# Redesigning an antibody against a NIPSNAP family protein

The target is a NIPSNAP family containing protein from an Actinomycetes bacterium: MKTTQLRRYEIQPGAMDAFVEWFSGPLVTARTAHGFHPESAFVDSRENLFFWVVSHEGAEDEFLAAEKIYEESAERALAFESYPGTITAKQASIVRPIPV

The starting antibody Fv, with each chain numbered sequentially: VH: EVQLQQSGPELVQPGASVKISCKTSGYTYTDYIIHWVKQSHGKSLEWIGGIDAEDDHTSYKQSFKDKATLTVDKSSSTAYMELNSLTSEDSAVYYCATDRGAYWGQGTLVTVSA VL: DILLTQSPAILSVSPGERVSFSCRASQSIESYLHWFQQRINGSPRLLIEYASRLASGIPSRFSGSGSGTDFTLTINSVESEDIADYYCQQSYAPPSTFGSGTKLEIK

All structures and binding effects here are computed, not measured, and may be mistaken.

## Heavy-chain H57->Y

Would the heavy-chain H57->Y variant be a stronger or a weaker candidate than the starting design, our first reference? Stronger, the prediction says.

Both side chains lie against target Y83 and G85 from the CDR-H2 loop. The partners stay the same, so tyrosine's larger ring probably just covers this patch better. The variant becomes the reference.

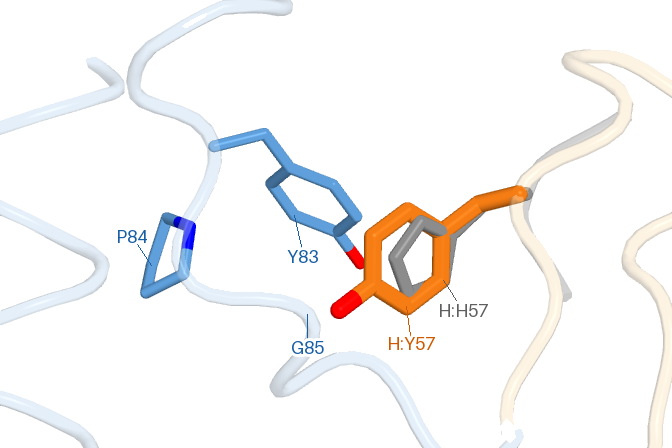
Heavy-chain H57->Y beside target Y83, P84 and G85, with the old side chain gray, the new one orange and the target blue. Each close-up shows one of several predicted models, with close polar atoms joined by dashes; the text follows the consensus of the predictions, so the two can differ.

## Heavy-chain R100->S

With heavy-chain R100->S, would binding suffer? No, it is predicted to hold steady.

The CDR-H3 arginine rests against target E10 and forms a salt bridge with it, while serine only grazes target T88 and A89. That charge pair apparently adds little on balance. The reference keeps R100.

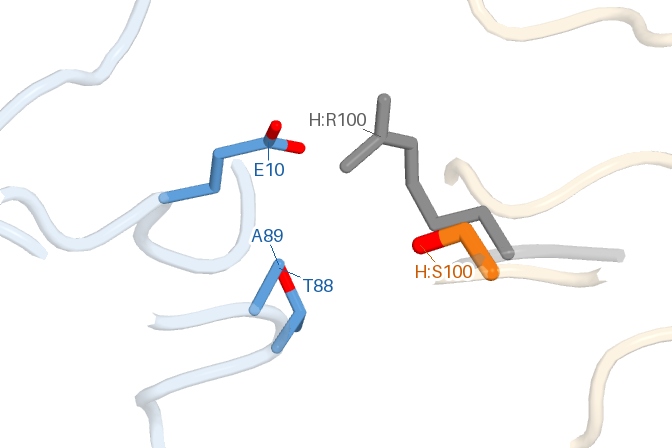
Heavy-chain R100->S with target E10, T88 and A89.

## Heavy-chain D31->E and Y32->Q

Do heavy-chain D31->E and Y32->Q raise, lower or preserve binding? They lower predicted binding sharply.

In CDR-H1, D31 lies along target K90, Q91 and A92 and hydrogen-bonds to the A92 backbone. Glutamate merely brushes K90, as position 32 does before and after. The longer acid may fit this strand poorly, but either replacement could be responsible, and neither is kept.

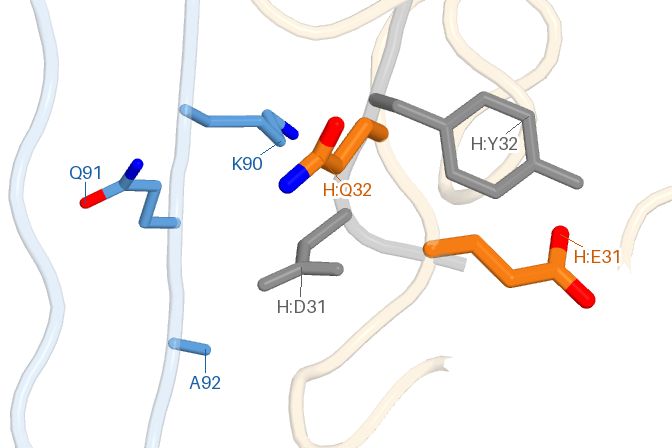
Heavy-chain D31->E and Y32->Q near target K90, Q91 and A92.

## Heavy-chain D31->L and E54->W

Do heavy-chain D31->L and E54->W help or hurt? They hurt predicted binding badly.

The variant cannot be placed reliably on the target, so its contacts are unknown. It gives up the aspartate that bonds to target A92 and the CDR-H2 glutamate that pairs with target R7 and K90. Tryptophan may suit that charged site poorly, though its effect is inseparable from leucine's. The reference stands.

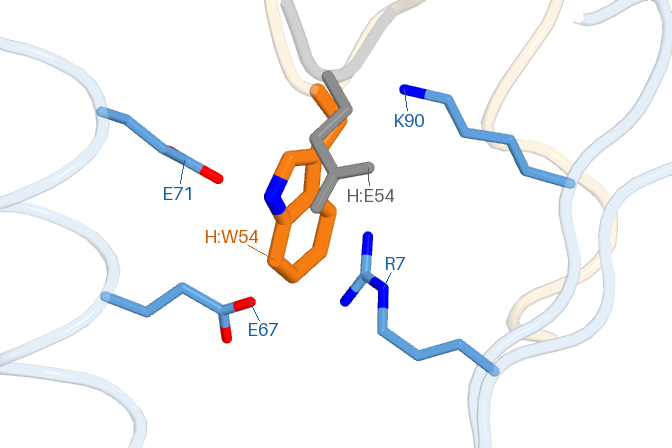
Heavy-chain E54->W with target R7, E67, E71 and K90.

## Heavy-chain Y29->F

Is heavy-chain Y29->F predicted to improve on the reference? No, it is a large step backward.

This CDR-H1 tyrosine hydrogen-bonds to target E60 and nestles against L64 and I94. Phenylalanine lacks only the hydroxyl, yet makes no lasting contact. Heavy-chain D31, D55 and R100 also lose packing, which suggests that the hydroxyl anchors both the ring and the wider pose. Y29 stays.

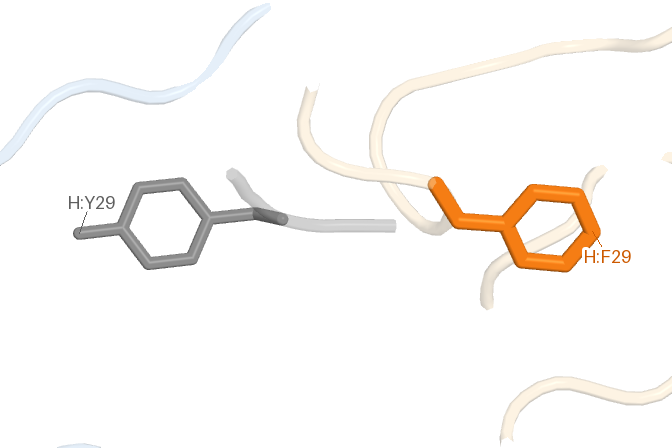
Heavy-chain Y29->F, with the old binder laid onto the new pose and no target residue close enough to draw.

## Heavy-chain Y57->Q

Would heavy-chain Y57->Q make a stronger or a weaker candidate? Much weaker, by prediction.

Glutamine still touches target Y83 but trades G85 for F80. A flexible, polar side chain probably covers this aromatic and backbone surface less well than a flat ring. The reference keeps its tyrosine.

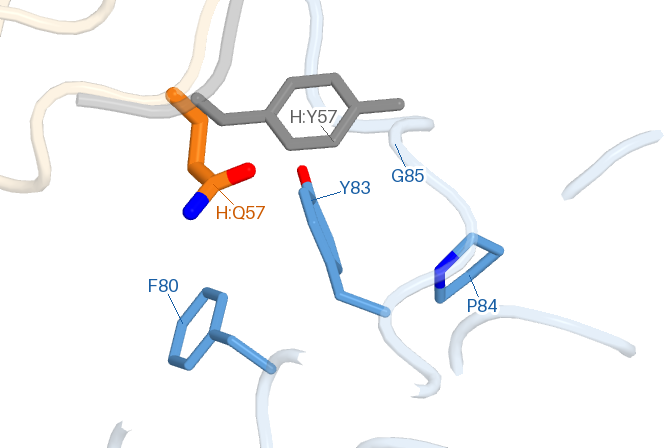
Heavy-chain Y57->Q among target F80, Y83, P84 and G85.

## Heavy-chain I33->P and light-chain Y92->D

Would binding suffer with heavy-chain I33->P and light-chain Y92->D? Yes, it is expected to suffer severely.

In the reference, I33 in CDR-H1 touches target T88, and Y92 in CDR-L3 covers target P13. The variant finds no dependable pose. Proline could distort the backbone, and aspartate is a poor match for nonpolar P13, but the blame cannot be divided. Both are dropped.

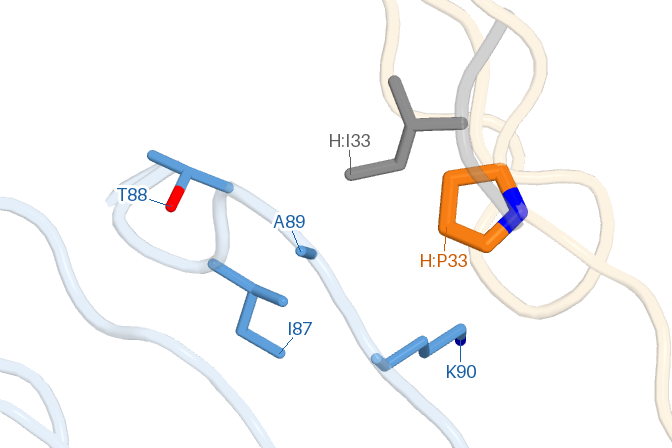
Heavy-chain I33->P beside target I87, T88, A89 and K90.

## Heavy-chain D31->V

Does heavy-chain D31->V raise, lower or preserve binding? It raises it in the model.

Valine gives up the hydrogen bond to target A92 but still lies along K90, Q91 and A92. Heavy-chain I33 gains contact with target I87, while R100 loses its packing against E10. A compact nonpolar group may fit this strand at a lower cost in shed water than a charged one. This is the new reference.

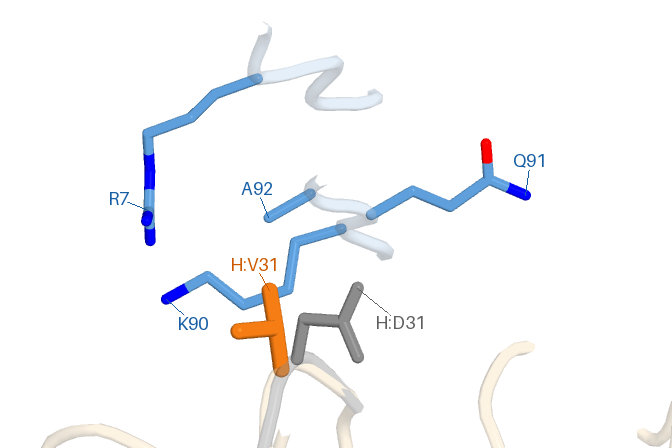
Heavy-chain D31->V with target R7, K90, Q91 and A92.

## Heavy-chain E54->S and D55->L

Do heavy-chain E54->S and D55->L help or hurt? They do heavy damage to predicted binding.

Both CDR-H2 acids pair with target K90, and E54 also pairs with R7. Serine hydrogen-bonds to K90 and, through backbone, to target R76, while leucine leans on R76 and F80. The salt bridges are gone, however, and heavy-chain Y29 leaves its site. Removing both charges may unsettle the pose. The pair is discarded.

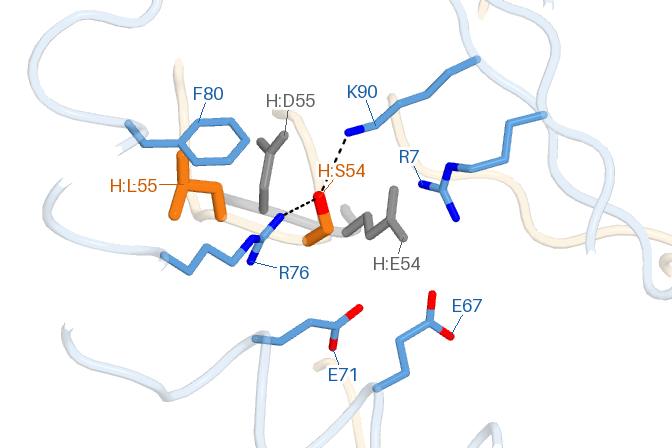
Heavy-chain E54->S and D55->L with target R7, R76, F80 and K90.

## Light-chain Y92->L

Is light-chain Y92->L an improvement on the reference? No, it is a predicted step backward.

Leucine retains the backbone hydrogen bond to target Q12 and the contact with P13, so the partners alone do not explain the decline. Aromatic rings often stack well on proline, which may give tyrosine the edge. Y92 remains for now.

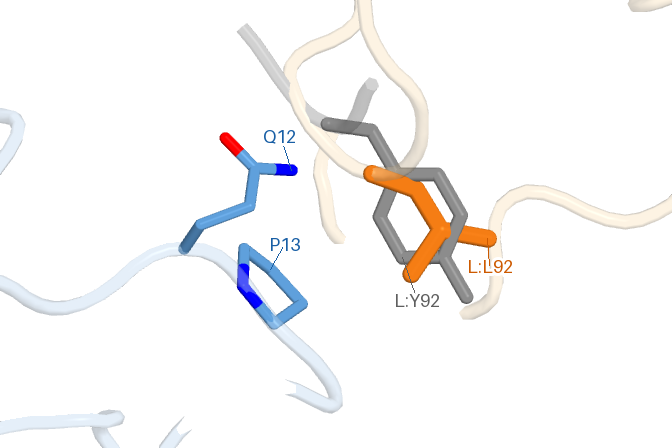
Light-chain Y92->L beside target Q12 and P13.

## Heavy-chain I33->V and light-chain Y50->I

Would heavy-chain I33->V with light-chain Y50->I be a stronger or a weaker candidate? Weaker, the model suggests.

Valine keeps target T88 but exchanges I87 for A89. In CDR-L2, isoleucine cannot make tyrosine's hydrogen bond to target E10 and loses steady contact. New hydrogen bonds from heavy-chain H35 and light-chain Y32 to the target backbone apparently fail to compensate. Either replacement could be the cause, and neither is kept.

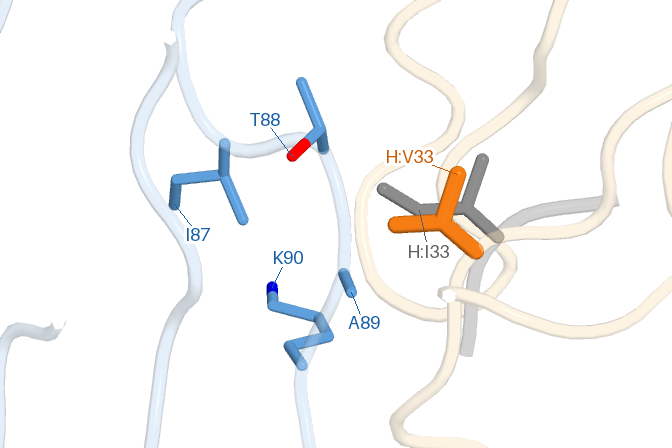
Heavy-chain I33->V beside target I87, T88, A89 and K90.

## Heavy-chain D99->L

With heavy-chain D99->L, would binding suffer? Yes, according to the prediction.

The CDR-H3 aspartate only skims target K90, whereas leucine settles against Q91. CDR-H1 also rearranges: heavy-chain T30 and Y32 form backbone hydrogen bonds with target A92 and K90, and Y29 abandons E60, L64 and I94 for Q91. The new contacts seem to be worth less than the tyrosine's original site. D99 stays.

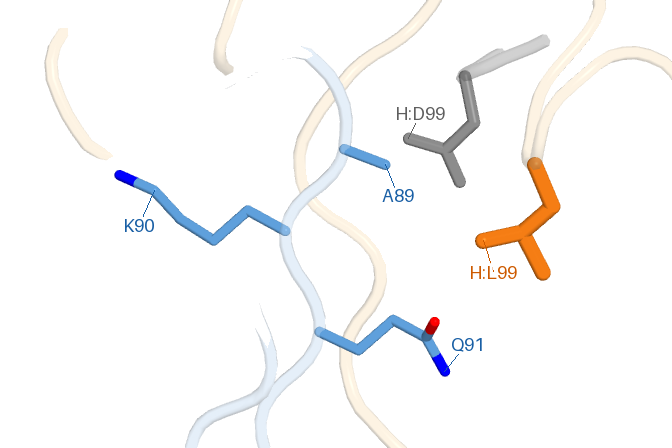
Heavy-chain D99->L near target A89, K90 and Q91.

## Heavy-chain Y29->M and light-chain Y92->F

Do heavy-chain Y29->M and light-chain Y92->F raise, lower or preserve binding? They lower computed binding greatly.

Phenylalanine keeps the contacts with target Q12 and P13. Methionine sits against target Q91 instead of E60, L64 and I94, and heavy-chain V31 comes off the strand as T30 and Y32 bond to its backbone. The Y29->F trial makes position 29 the likelier cause, though this one cannot isolate it. The reference is unchanged.

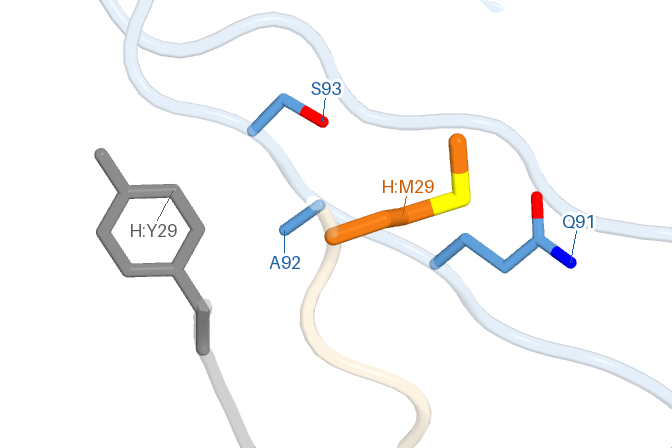
Heavy-chain Y29->M near target Q91, A92 and S93, with the old binder laid onto the new pose.

## Heavy-chain Y57->W

Does heavy-chain Y57->W help or hurt? Neither, as predicted binding is about the same.

Tryptophan covers target Y83 and G85 just as tyrosine does. Together with the histidine and glutamine results, this suggests that the patch favors a sizable aromatic ring, with no further reward beyond tyrosine's size. Y57 is retained.

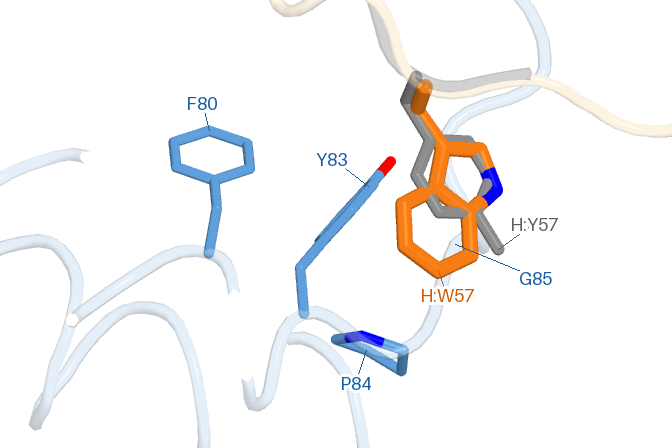
Heavy-chain Y57->W among target F80, Y83, P84 and G85.

## Light-chain Y92->R

Is light-chain Y92->R expected to improve on the reference? No, it is a step backward.

The hydrogen bond to target Q12 survives, as a backbone bond can, and arginine still touches P13. As with leucine, the partners are unchanged, so the missing ring is a plausible explanation. The replacement is not adopted.

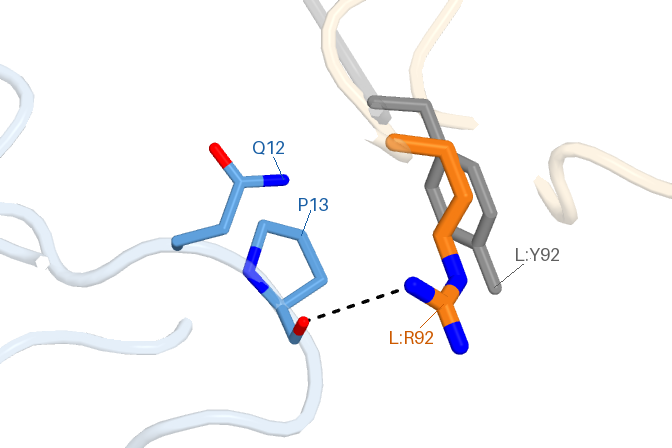
Light-chain Y92->R beside target Q12 and P13.

## Heavy-chain D55->N and light-chain Y92->W

Would heavy-chain D55->N with light-chain Y92->W be a stronger or a weaker candidate? Stronger, the model indicates.

Asparagine stays against target F80 but loses the salt bridge to K90 and the backbone hydrogen bond to R76. Tryptophan preserves the contacts with target Q12 and P13. Its broader ring may cover the proline better, or a neutral residue may suit F80, but neither is tested alone. Both enter the reference.

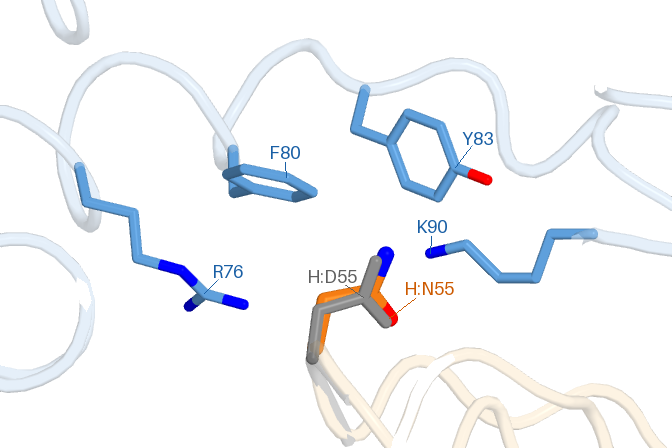
Heavy-chain D55->N with target R76, F80, Y83 and K90.

## Light-chain S31->E

With light-chain S31->E, would binding suffer? No, it is expected to hold level.

Neither serine nor glutamate makes lasting contact with the target from this CDR-L1 position, so the added charge probably faces solvent. The reference keeps serine.

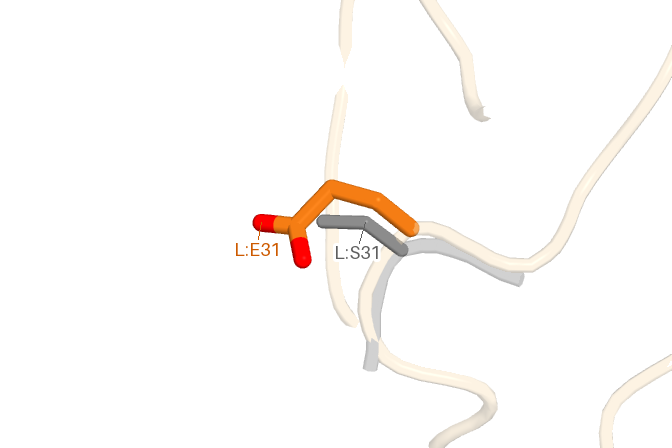
Light-chain S31->E, with no target residue near enough to draw.

## Light-chain P94->V

Does light-chain P94->V raise, lower or preserve binding? It roughly preserves it in the prediction.

Proline and valine each just graze target Q12 from CDR-L3. Exchanging small nonpolar residues at the rim seems to matter little, and P94 stays.

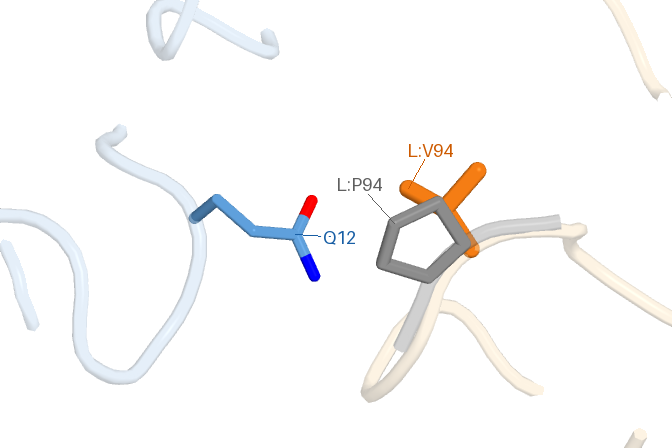
Light-chain P94->V beside target Q12.

## What this target wants from a binder

The best design carries heavy-chain D31->V, D55->N and H57->Y with light-chain Y92->W. It has a confidently modelled interface and is predicted to bind far better than the start.

Its sequence: VH: EVQLQQSGPELVQPGASVKISCKTSGYTYTVYIIHWVKQSHGKSLEWIGGIDAENDYTSYKQSFKDKATLTVDKSSSTAYMELNSLTSEDSAVYYCATDRGAYWGQGTLVTVSA VL: DILLTQSPAILSVSPGERVSFSCRASQSIESYLHWFQQRINGSPRLLIEYASRLASGIPSRFSGSGSGTDFTLTINSVESEDIADYYCQQSWAPPSTFGSGTKLEIK

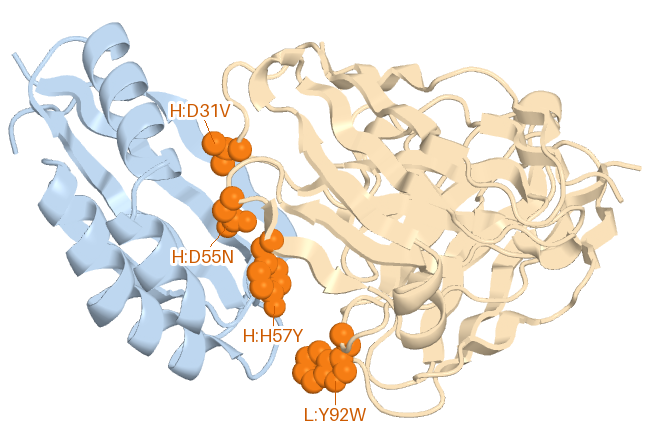
The final complex, with the target pale blue, the binder pale orange and the side chains that differ from the start as orange spheres.

The predictions favor tyrosine at heavy-chain 29, with its hydroxyl on target E60 and its ring against L64 and I94. Every variant seen to lose that arrangement fares worse. They also favor compact, nonpolar valine at heavy-chain 31 along target K90 to A92, and tyrosine or tryptophan at heavy-chain 57 over Y83 and G85. Light-chain 92 appears to prefer an aromatic ring on target P13.

Around target R7 and K90, the best design keeps the acids at heavy-chain 52 and 54, while 55 can be neutral. It also retains heavy-chain I33 against target T88 and light-chain Y50 bonded to E10, though these are changed only in combinations. Heavy-chain 100 and light-chain 31 and 94 tolerate the replacements tried.

The predictions argue against removing the heavy-chain Y29 hydroxyl, swapping the rings at heavy-chain 57 or light-chain 92 for non-aromatic side chains, stripping the acids at heavy-chain 54 and 55 together, or putting leucine at heavy-chain 99, where a new contact comes with the displacement of Y29.